A phenylalanine on a helix is the landmark of this site on a DUF600 family protein from Enterobacterales. Polar helix residues, an acidic loop and a hydrophobic stretch of strand surround it. The binder was a nanobody, numbered sequentially along its chain rather than by an antibody scheme. All structures and binding effects were computed, and none was tested experimentally.

Target sequence: MRDDQEIYNDIGKVLFSIAPEDASKVIVSASLEPENDSGEFTYDYADKNGEEKWINDPRDASPQLLDLLVELRTYLLDAFKSEKPPFWHSCVVTLDVEKVKLNINFKYED

Starting nanobody: DVQLQESGGGLVQAGGSLRLSCAASGSIFSDAVAGWWRQAPGKEREFVARIVPGYPPVLADSVKGRFTISIDSAENTLALQMNRLKPEDTAVYYCFAFNLRPYWGQGTQVTVSS

Co-folded model of the target and the binder:
């Protein structure tokens, strides 16, 4: 199983690959099925003036992000080493394009 | 620790060309997001171009058709070919790379005289 930093690095590369030229920030909302085989994704960005817009052509980002986020969820569940590790179904992935900084906010059940 | 160093800047007349290079002290460009930003005096930093391995390059609208970005993996260098230069291209050009963490160069000055 890969280290979580390597998984975050690959998620960042996908977001960079779909970032429009005028993007200051890329925002991806993801909702994953428990079976690890499907999810729903929305793709938005903020331009250099802070105006939010939809990304019209995310290319093949959804299948790539599904695989990566499933890998991350698996890593995190294994890493907690508890009888009842926290489980999440959705997250918001944010890339600050100028600072080159990725953040993921998870939404846990309960 | 990887260090990035830009070269190839200088003074050029409008309509001319320059080629910027960015050398890395470690093997980084074959697997990194790499690119160029620029900053003119009194202005905010502006995106110029980037490459993500396995994906087409992305260039700012202001430089499309004039600038080309490329990676030489064997030489571990990133290049920016700048053609048909305009005075508004005058800026300090910064190389960047991202692989596990961001890396920035020190910048190289490009000055385009009218």
């Amino acid at each position: 199983m890969r280290d979580d930093q390597e998984i975050y690095n690959d998620i960042g590369k996908v977001l960079f690959s779909i970032a429009p030229e005028d993007a200051s920030k890329v925002i991806v909302s993801a909702s994953l099925e428990p079976e690890n085989d499907s999810g729903e994704f929305t793709y938005d960005y903020a331009d250099k003036n802070g105006e939010e817009k939809w990304i019209n052509d995310p290319r093949d980002a959804s299948p790539q992000l599904l695989d990566l986020l499933v890998e991350l969820r698996t890593y995190l569940l294994d890493a907690f080493k508890s009888e009842k590790p926290p489980f999440w179904h959705s997250c918001v992935v944010t890339l600050d394009v100028e600072k080159v900084k990725l953040n993921i906010n998870f939404k846990y059940e309960d | 620790d990887v260090q990035l160093q830009e070269s190839g800047g200088g003074l050029v007349q409008a309509g001319g060309s320059l080629r910027l290079s960015c050398a890395a002290s470690g093997s980084i460009f074959s697997d990194a997001v790499a690119g160029w930003w620029r900053q003119a005096p009194g202005k905010e930093r502006e995106f110029v171009a980037r490459i993500v391995p396995g994906y087409p390059p992305v260039l700012a609208d202001s430089v499309k058709g004039r600038f080309t970005i490329s990676i030489d993996s064997a030489e571990n260098t990133l290049a920016l070919q700048m053609n048909r230069l305009k005075p508004e291209d005058t800026a300090v050009y910064y190389c960047f790379a991202f692989n596990l963490r961001p890396y920035w160069g020190q910048g190289t000055q490009v000055t385009v005289s009218s």

In the starting model, binder V33, V52 and F98 packed on target F16, while binder W37 rested on target V97 and E98. Each trial mutated the best design so far, called the parent sequence.

## Trial 1: D31Y+R50L+L59Y

With D31Y+R50L+L59Y, predicted binding dropped sharply. In the parent sequence, CDR1 residue D31 had made a backbone hydrogen bond to target K13. In CDR2, R50 had bonded to the backbone of target F16 and A19, and L59 had only grazed target E21. Leucine cannot replace arginine's hydrogen bonds, but the variant had no reliable pose and no mutation could be singled out.

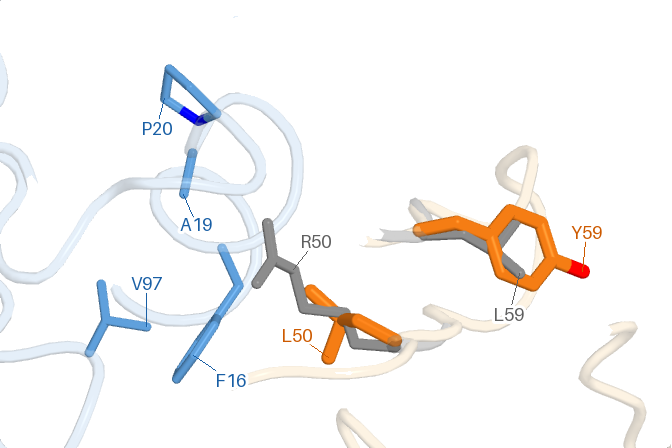
R50L and L59Y are overlaid on the earlier pose near target F16, A19 and P20, with old side chains gray, new ones orange and target residues blue. Each close-up shows one of several predicted models, with close polar atoms joined by dashes; the description keeps to bonds found in a majority of the models.

## Trial 2: F98Y

Applied to the parent sequence, F98Y was predicted to favor binding and was carried forward. In CDR3, the phenylalanine had packed on target N9, F16 and V100, whereas the tyrosine, with its added hydroxyl, packed only on V100. These contacts did not explain the gain.

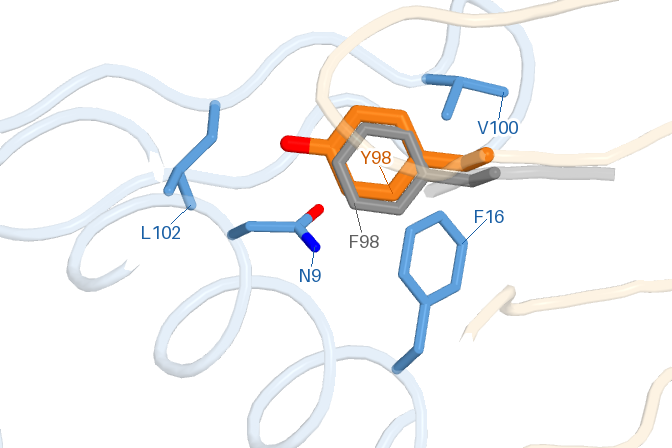
F98Y is shown with target N9, F16, V100 and L102.

## Trial 3: V58R

With V58R, modeled binding came out far weaker than for the parent sequence. This CDR2 valine had packed on target E21. Arginine can pair with glutamate, yet no dependable pose emerged. Its long side chain may have fitted poorly, and a nearby opposite charge does not guarantee a salt bridge.

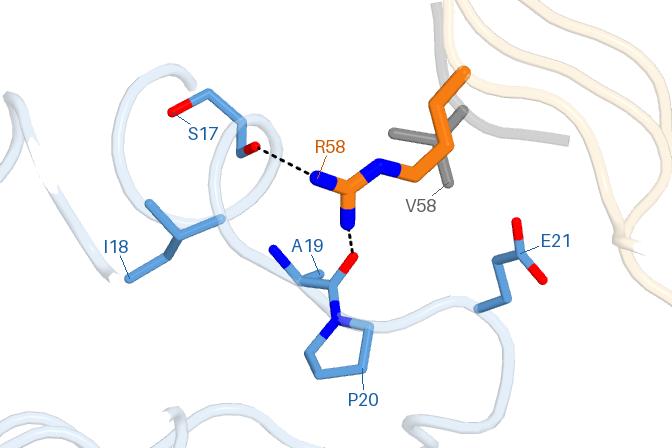
V58R is shown beside target A19, P20 and E21.

## Trial 4: Y55K+Y98F+N99Y

The Y55K+Y98F+N99Y variant was predicted to be a severely impaired binder. Y55 in CDR2 had packed on target S17 and hydrogen-bonded to target Q64. In CDR3, Y98 had touched target V100 and N99 had bonded to target N9. The mutations changed hydrogen-bonding groups in both loops, and the model could not place the variant well enough to separate their effects.

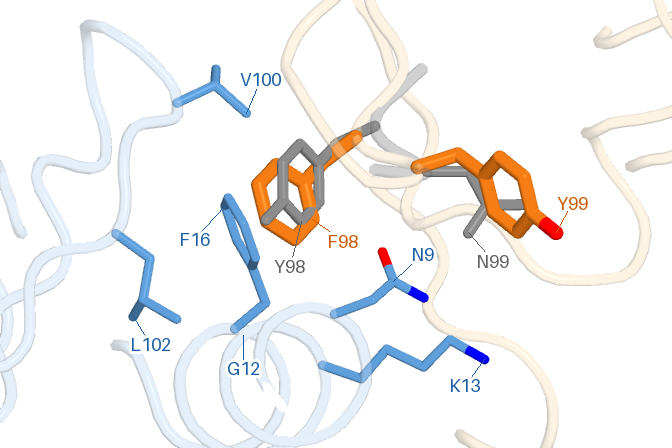
Y98F and N99Y are shown with target N9, F16 and V100.

## Trial 5: R50M+F96W+Y98G

Given R50M+F96W+Y98G, computed binding fell steeply. Binder R50 had packed on target F16 besides making its backbone bonds, and binder F96 and Y98 had both lain against target V100. The variant's position was uncertain. Losing arginine's polar tip, enlarging one ring or deleting the other could each have hurt.

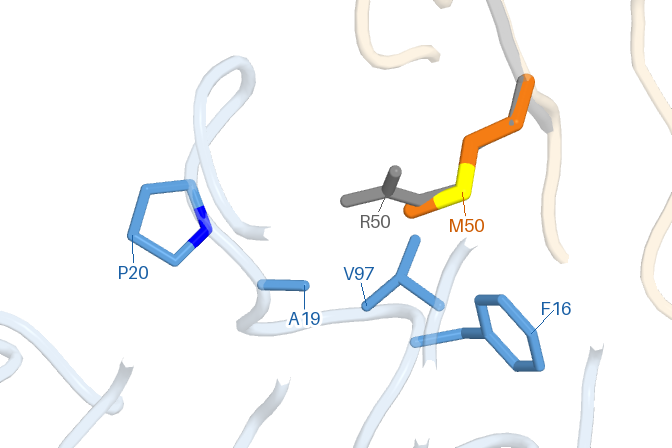
R50M is overlaid on the earlier pose near target F16, A19 and P20.

## Trial 6: V52E

In the model, V52E strongly disfavored binding. The CDR2 valine had packed on target F16, and the glutamate variant found no convincing pose. A carboxylate is costly to strip of water and a poor partner for an aromatic face, which probably accounted for the loss.

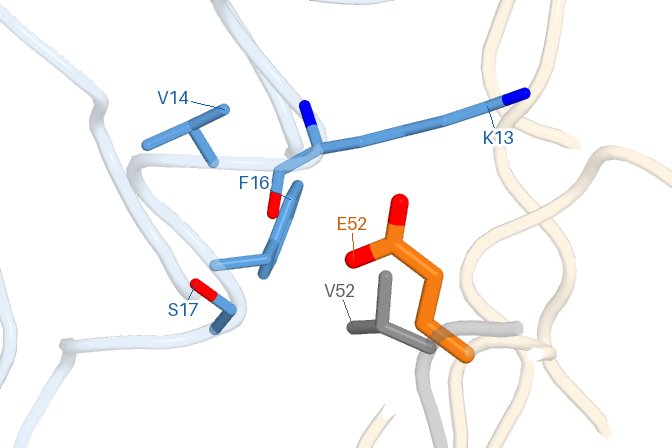
V52E is overlaid on the earlier pose beside target K13, F16 and S17.

## Trial 7: V52L+V58M+L100I

With V52L+V58M+L100I, binding was expected to be much weaker than for the parent sequence. Binder V52 had packed on target F16 and V58 on target E21. L100 in CDR3 had packed on target E6 and N9, with a backbone bond to N9. All the replacements were hydrophobic, so shape may have been the problem, although no trustworthy pose was available to check.

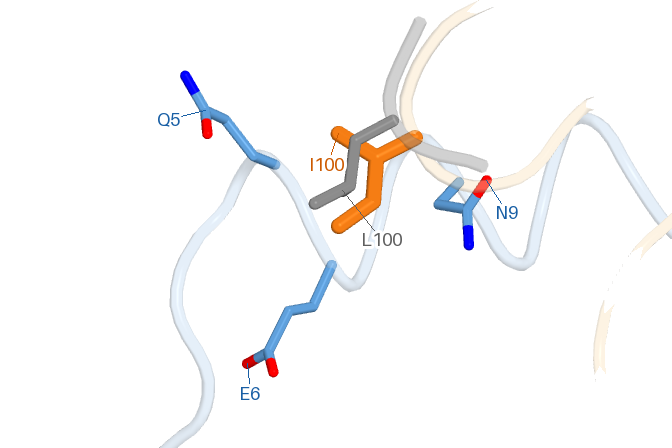
L100I is shown with target Q5, E6 and N9.

## Trial 8: R50P+Y55Q+Y98G

The prediction for R50P+Y55Q+Y98G was a greatly impaired binder, with no settled pose. The mutations removed binder side chains that had engaged target F16 and A19 (R50), S17 and Q64 (Y55), and V100 (Y98). Proline and glycine also alter backbone preferences, so either lost contacts or a distorted binder could have been responsible.

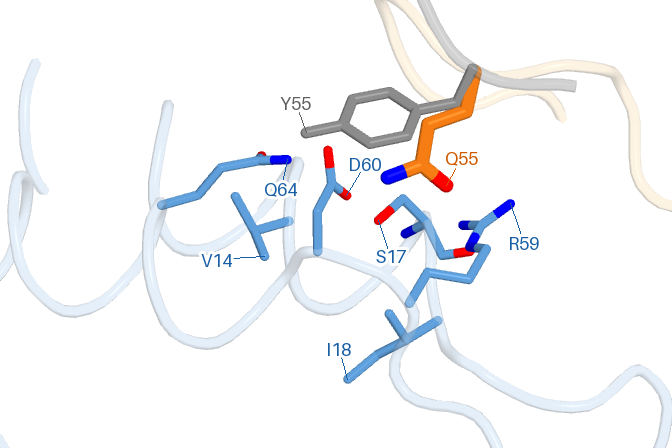
Y55Q is overlaid on the earlier pose near target S17 and Q64.

## Trial 9: D31N+Y55F+L100I

Predicted binding dropped heavily with D31N+Y55F+L100I. Binder D31 had bonded to target K13, Y55 to target Q64 and L100 to target N9, and the variant could not be placed reliably. Removing a charge, dropping a hydroxyl and moving a branch point each look conservative, but together they were not tolerated.

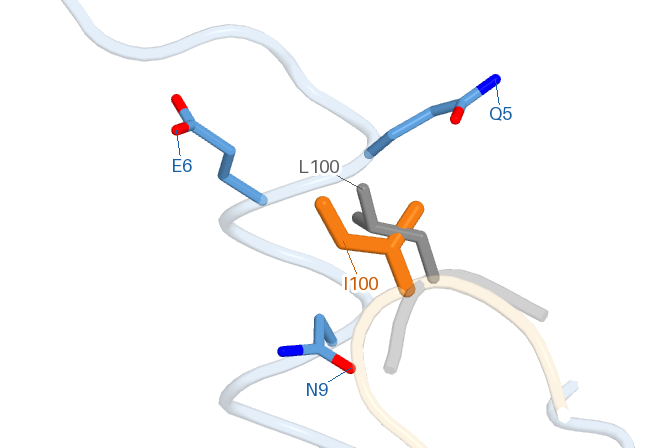
L100I is shown against target Q5, E6 and N9.

## Trial 10: Y55F

On its own, Y55F was predicted to disfavor binding, though less severely than the preceding combination. The phenylalanine still packed on target S17 but lost the hydrogen bond to target Q64. In this parent sequence, the ring's hydroxyl apparently made a useful contribution.

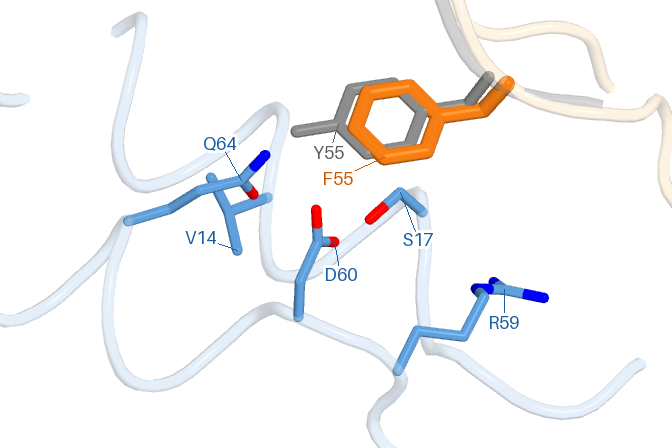
Y55F is shown with target S17, D60 and Q64.

## Trial 11: Y55K+N99Y+L100G

With Y55K+N99Y+L100G, modeled binding came out stronger, and this became the parent sequence. Binder K55 kept the packing on target S17 without the Q64 bond. Y99 traded a hydrogen bond to target N9 for packing on Q5 and N9 and a backbone bond to Q5. G100 gave up packing on target E6 and N9 but kept its backbone bond to N9.

Elsewhere, binder D31 exchanged its backbone bond to target K13 for bonds to N9, coming close to the like charge of target D10. Binder F47 left target E21, and R50 lost its bond to the F16 backbone.

Y55K and N99Y had also appeared in trial 4, with F98 and L100. Glycine may have let CDR3 accommodate the new tyrosine, but no variant isolated that effect.

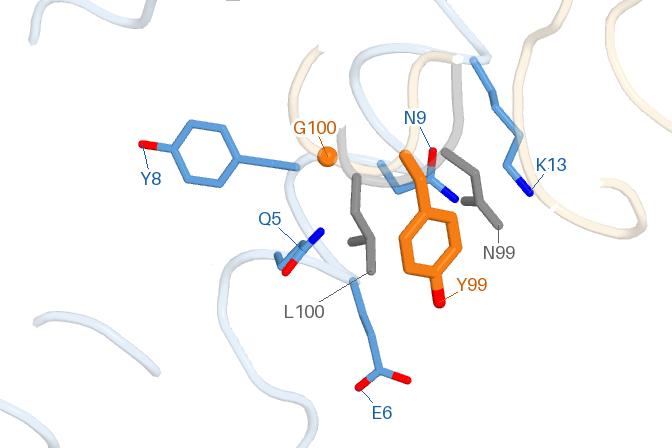
L100G and N99Y are shown with target Q5, E6 and N9.

## Trial 12: G100D

The G100D variant was computed to be a much poorer binder. The glycine backbone had bonded to target N9, and aspartate left the pose unresolved. Leucine had occupied this position earlier, so size alone seemed an incomplete explanation. Repulsion from target E6, or a reshaped loop that now needed glycine, was plausible.

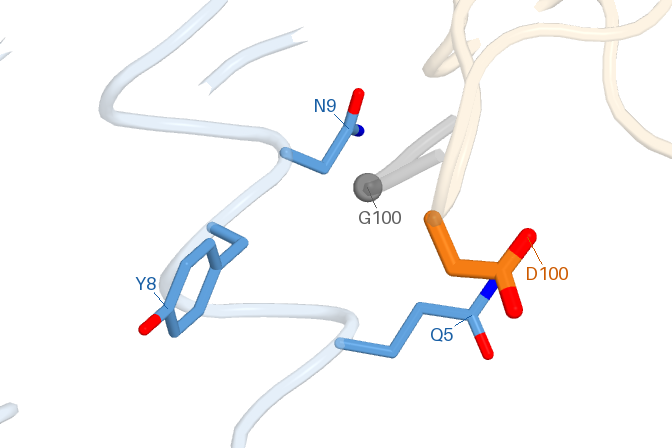
G100D is overlaid on the earlier pose near target Q5, Y8 and N9.

## Trial 13: R101L

Given R101L, predicted binding rose, and the mutation was kept. The CDR3 arginine had hardly reached target Q5. Leucine packed on it, while binder Y99 lost its own packing there. With one contact replacing another, the benefit may have come from removing a long, charged side chain that had little to engage.

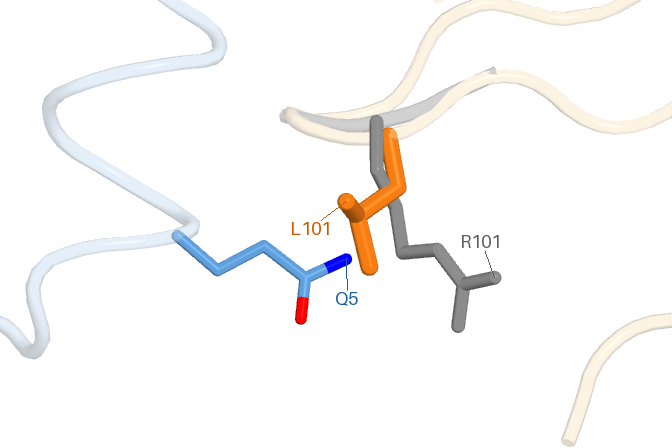
R101L is shown beside target Q5.

## Trial 14: Y98F+Y99R+P102L

Applied to the parent sequence, Y98F+Y99R+P102L was predicted to disfavor binding strongly. By now, binder Y98 packed on target N9, G12, F16, V100 and L102 and bonded to the backbone of target Y8. Binder Y99 engaged target Q5 and N9, and P102 packed on target V100. No credible pose remained. Swapping a ring for a charge or releasing proline's constraint may have disrupted CDR3.

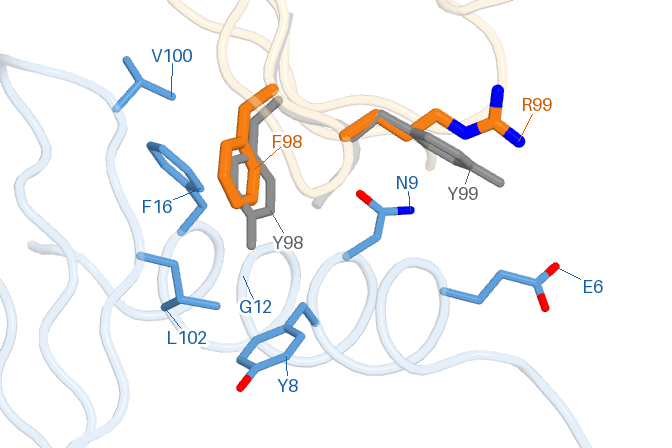
Y98F and Y99R are shown with target Y8, N9, F16 and V100.

## Trial 15: L101V

With L101V, computed binding came out about equal to that of the parent sequence, so leucine stayed. The shorter valine only brushed target Q5, where leucine had packed. That packing therefore seemed to matter little, consistent with the gain in trial 13 coming from removal of arginine.

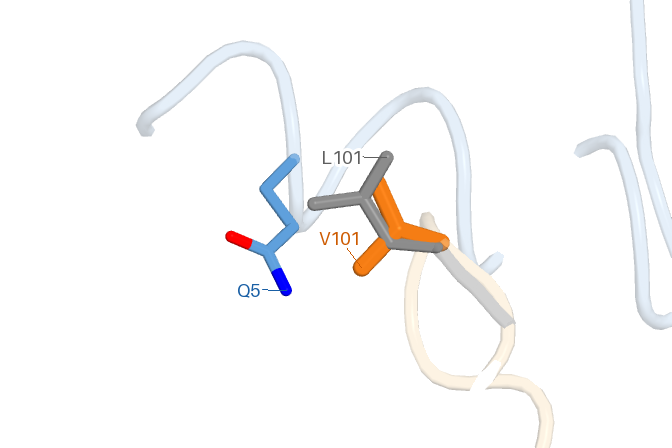
L101V is shown beside target Q5.

## Trial 16: Y98F

The Y98F variant was predicted to be an improved binder and was adopted. Phenylalanine lost the bond to the target Y8 backbone but kept the packing on target N9, G12, F16, V100 and L102. In this largely nonpolar setting, burying a hydroxyl may have cost more than its bond repaid. Trial 2 had favored tyrosine, so the preference apparently depended on the surrounding residues.

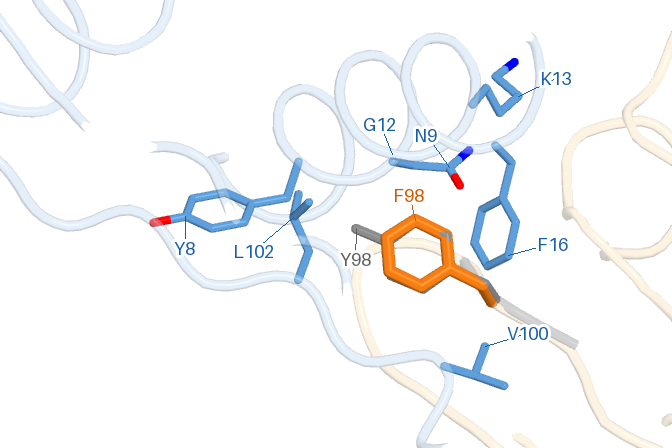
Y98F is shown among target Y8, G12, F16, V100 and L102.

## Trial 17: A32G

Given A32G, predicted binding stayed level, and the mutation was not kept. The CDR1 alanine had made no steady contact, and glycine just skimmed target N9 and K13. Binder D31 lost a hydrogen bond to target N9 and gained a backbone bond to K13, while binder V58 and Y99 regained packing on target E21 and Q5, respectively. These shifts brought no clear net benefit.

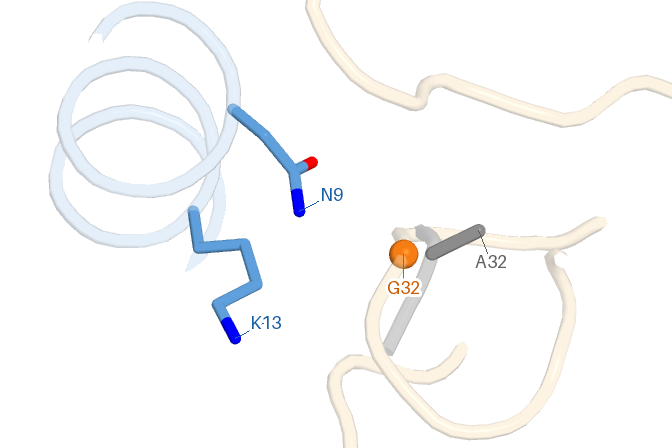
A32G is shown near target N9 and K13.

## What the target wants from a binder

The best design came from trial 16 and differed from the start by Y55K+N99Y+L100G+R101L. It was predicted to bind far better than the starting nanobody, with a confidently modeled interface.

Final nanobody: DVQLQESGGGLVQAGGSLRLSCAASGSIFSDAVAGWWRQAPGKEREFVARIVPGKPPVLADSVKGRFTISIDSAENTLALQMNRLKPEDTAVYYCFAFYGLPYWGQGTQVTVSS

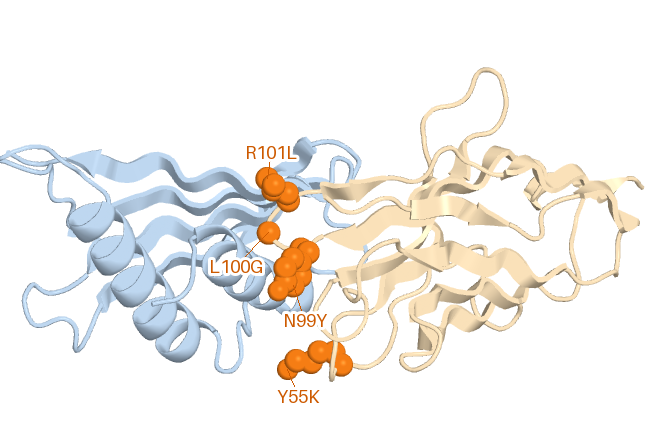
The whole final complex has the target in pale blue, the binder in pale orange and the side chains that differ from the start as orange spheres.

The predictions favored nonpolar packing around target F16 and V100. Binder V33, V52 and R50 covered F16, while F96, P102 and W104 met V100, and W37 rested on target V97 and E98. An aromatic ring at binder position 98 bridged F16 and V100, with phenylalanine preferred in the final loop.

Along the target helix, the models favored binder Y99 and G100, introduced together with K55, making backbone bonds to target Q5 and N9. Leucine or valine suited binder position 101. Salt bridges joined binder D31 to target K13 and binder K64 to target E21, although neither was tested in isolation.

The predictions argued against glutamate at binder position 52, aspartate at 100, arginine at 58 or 101, and phenylalanine at 55. Every replacement of binder R50 also fared badly, though always alongside other mutations. Context mattered throughout, since Y55K, N99Y and F98 did poorly together in trial 4 yet all belonged to the best predicted design.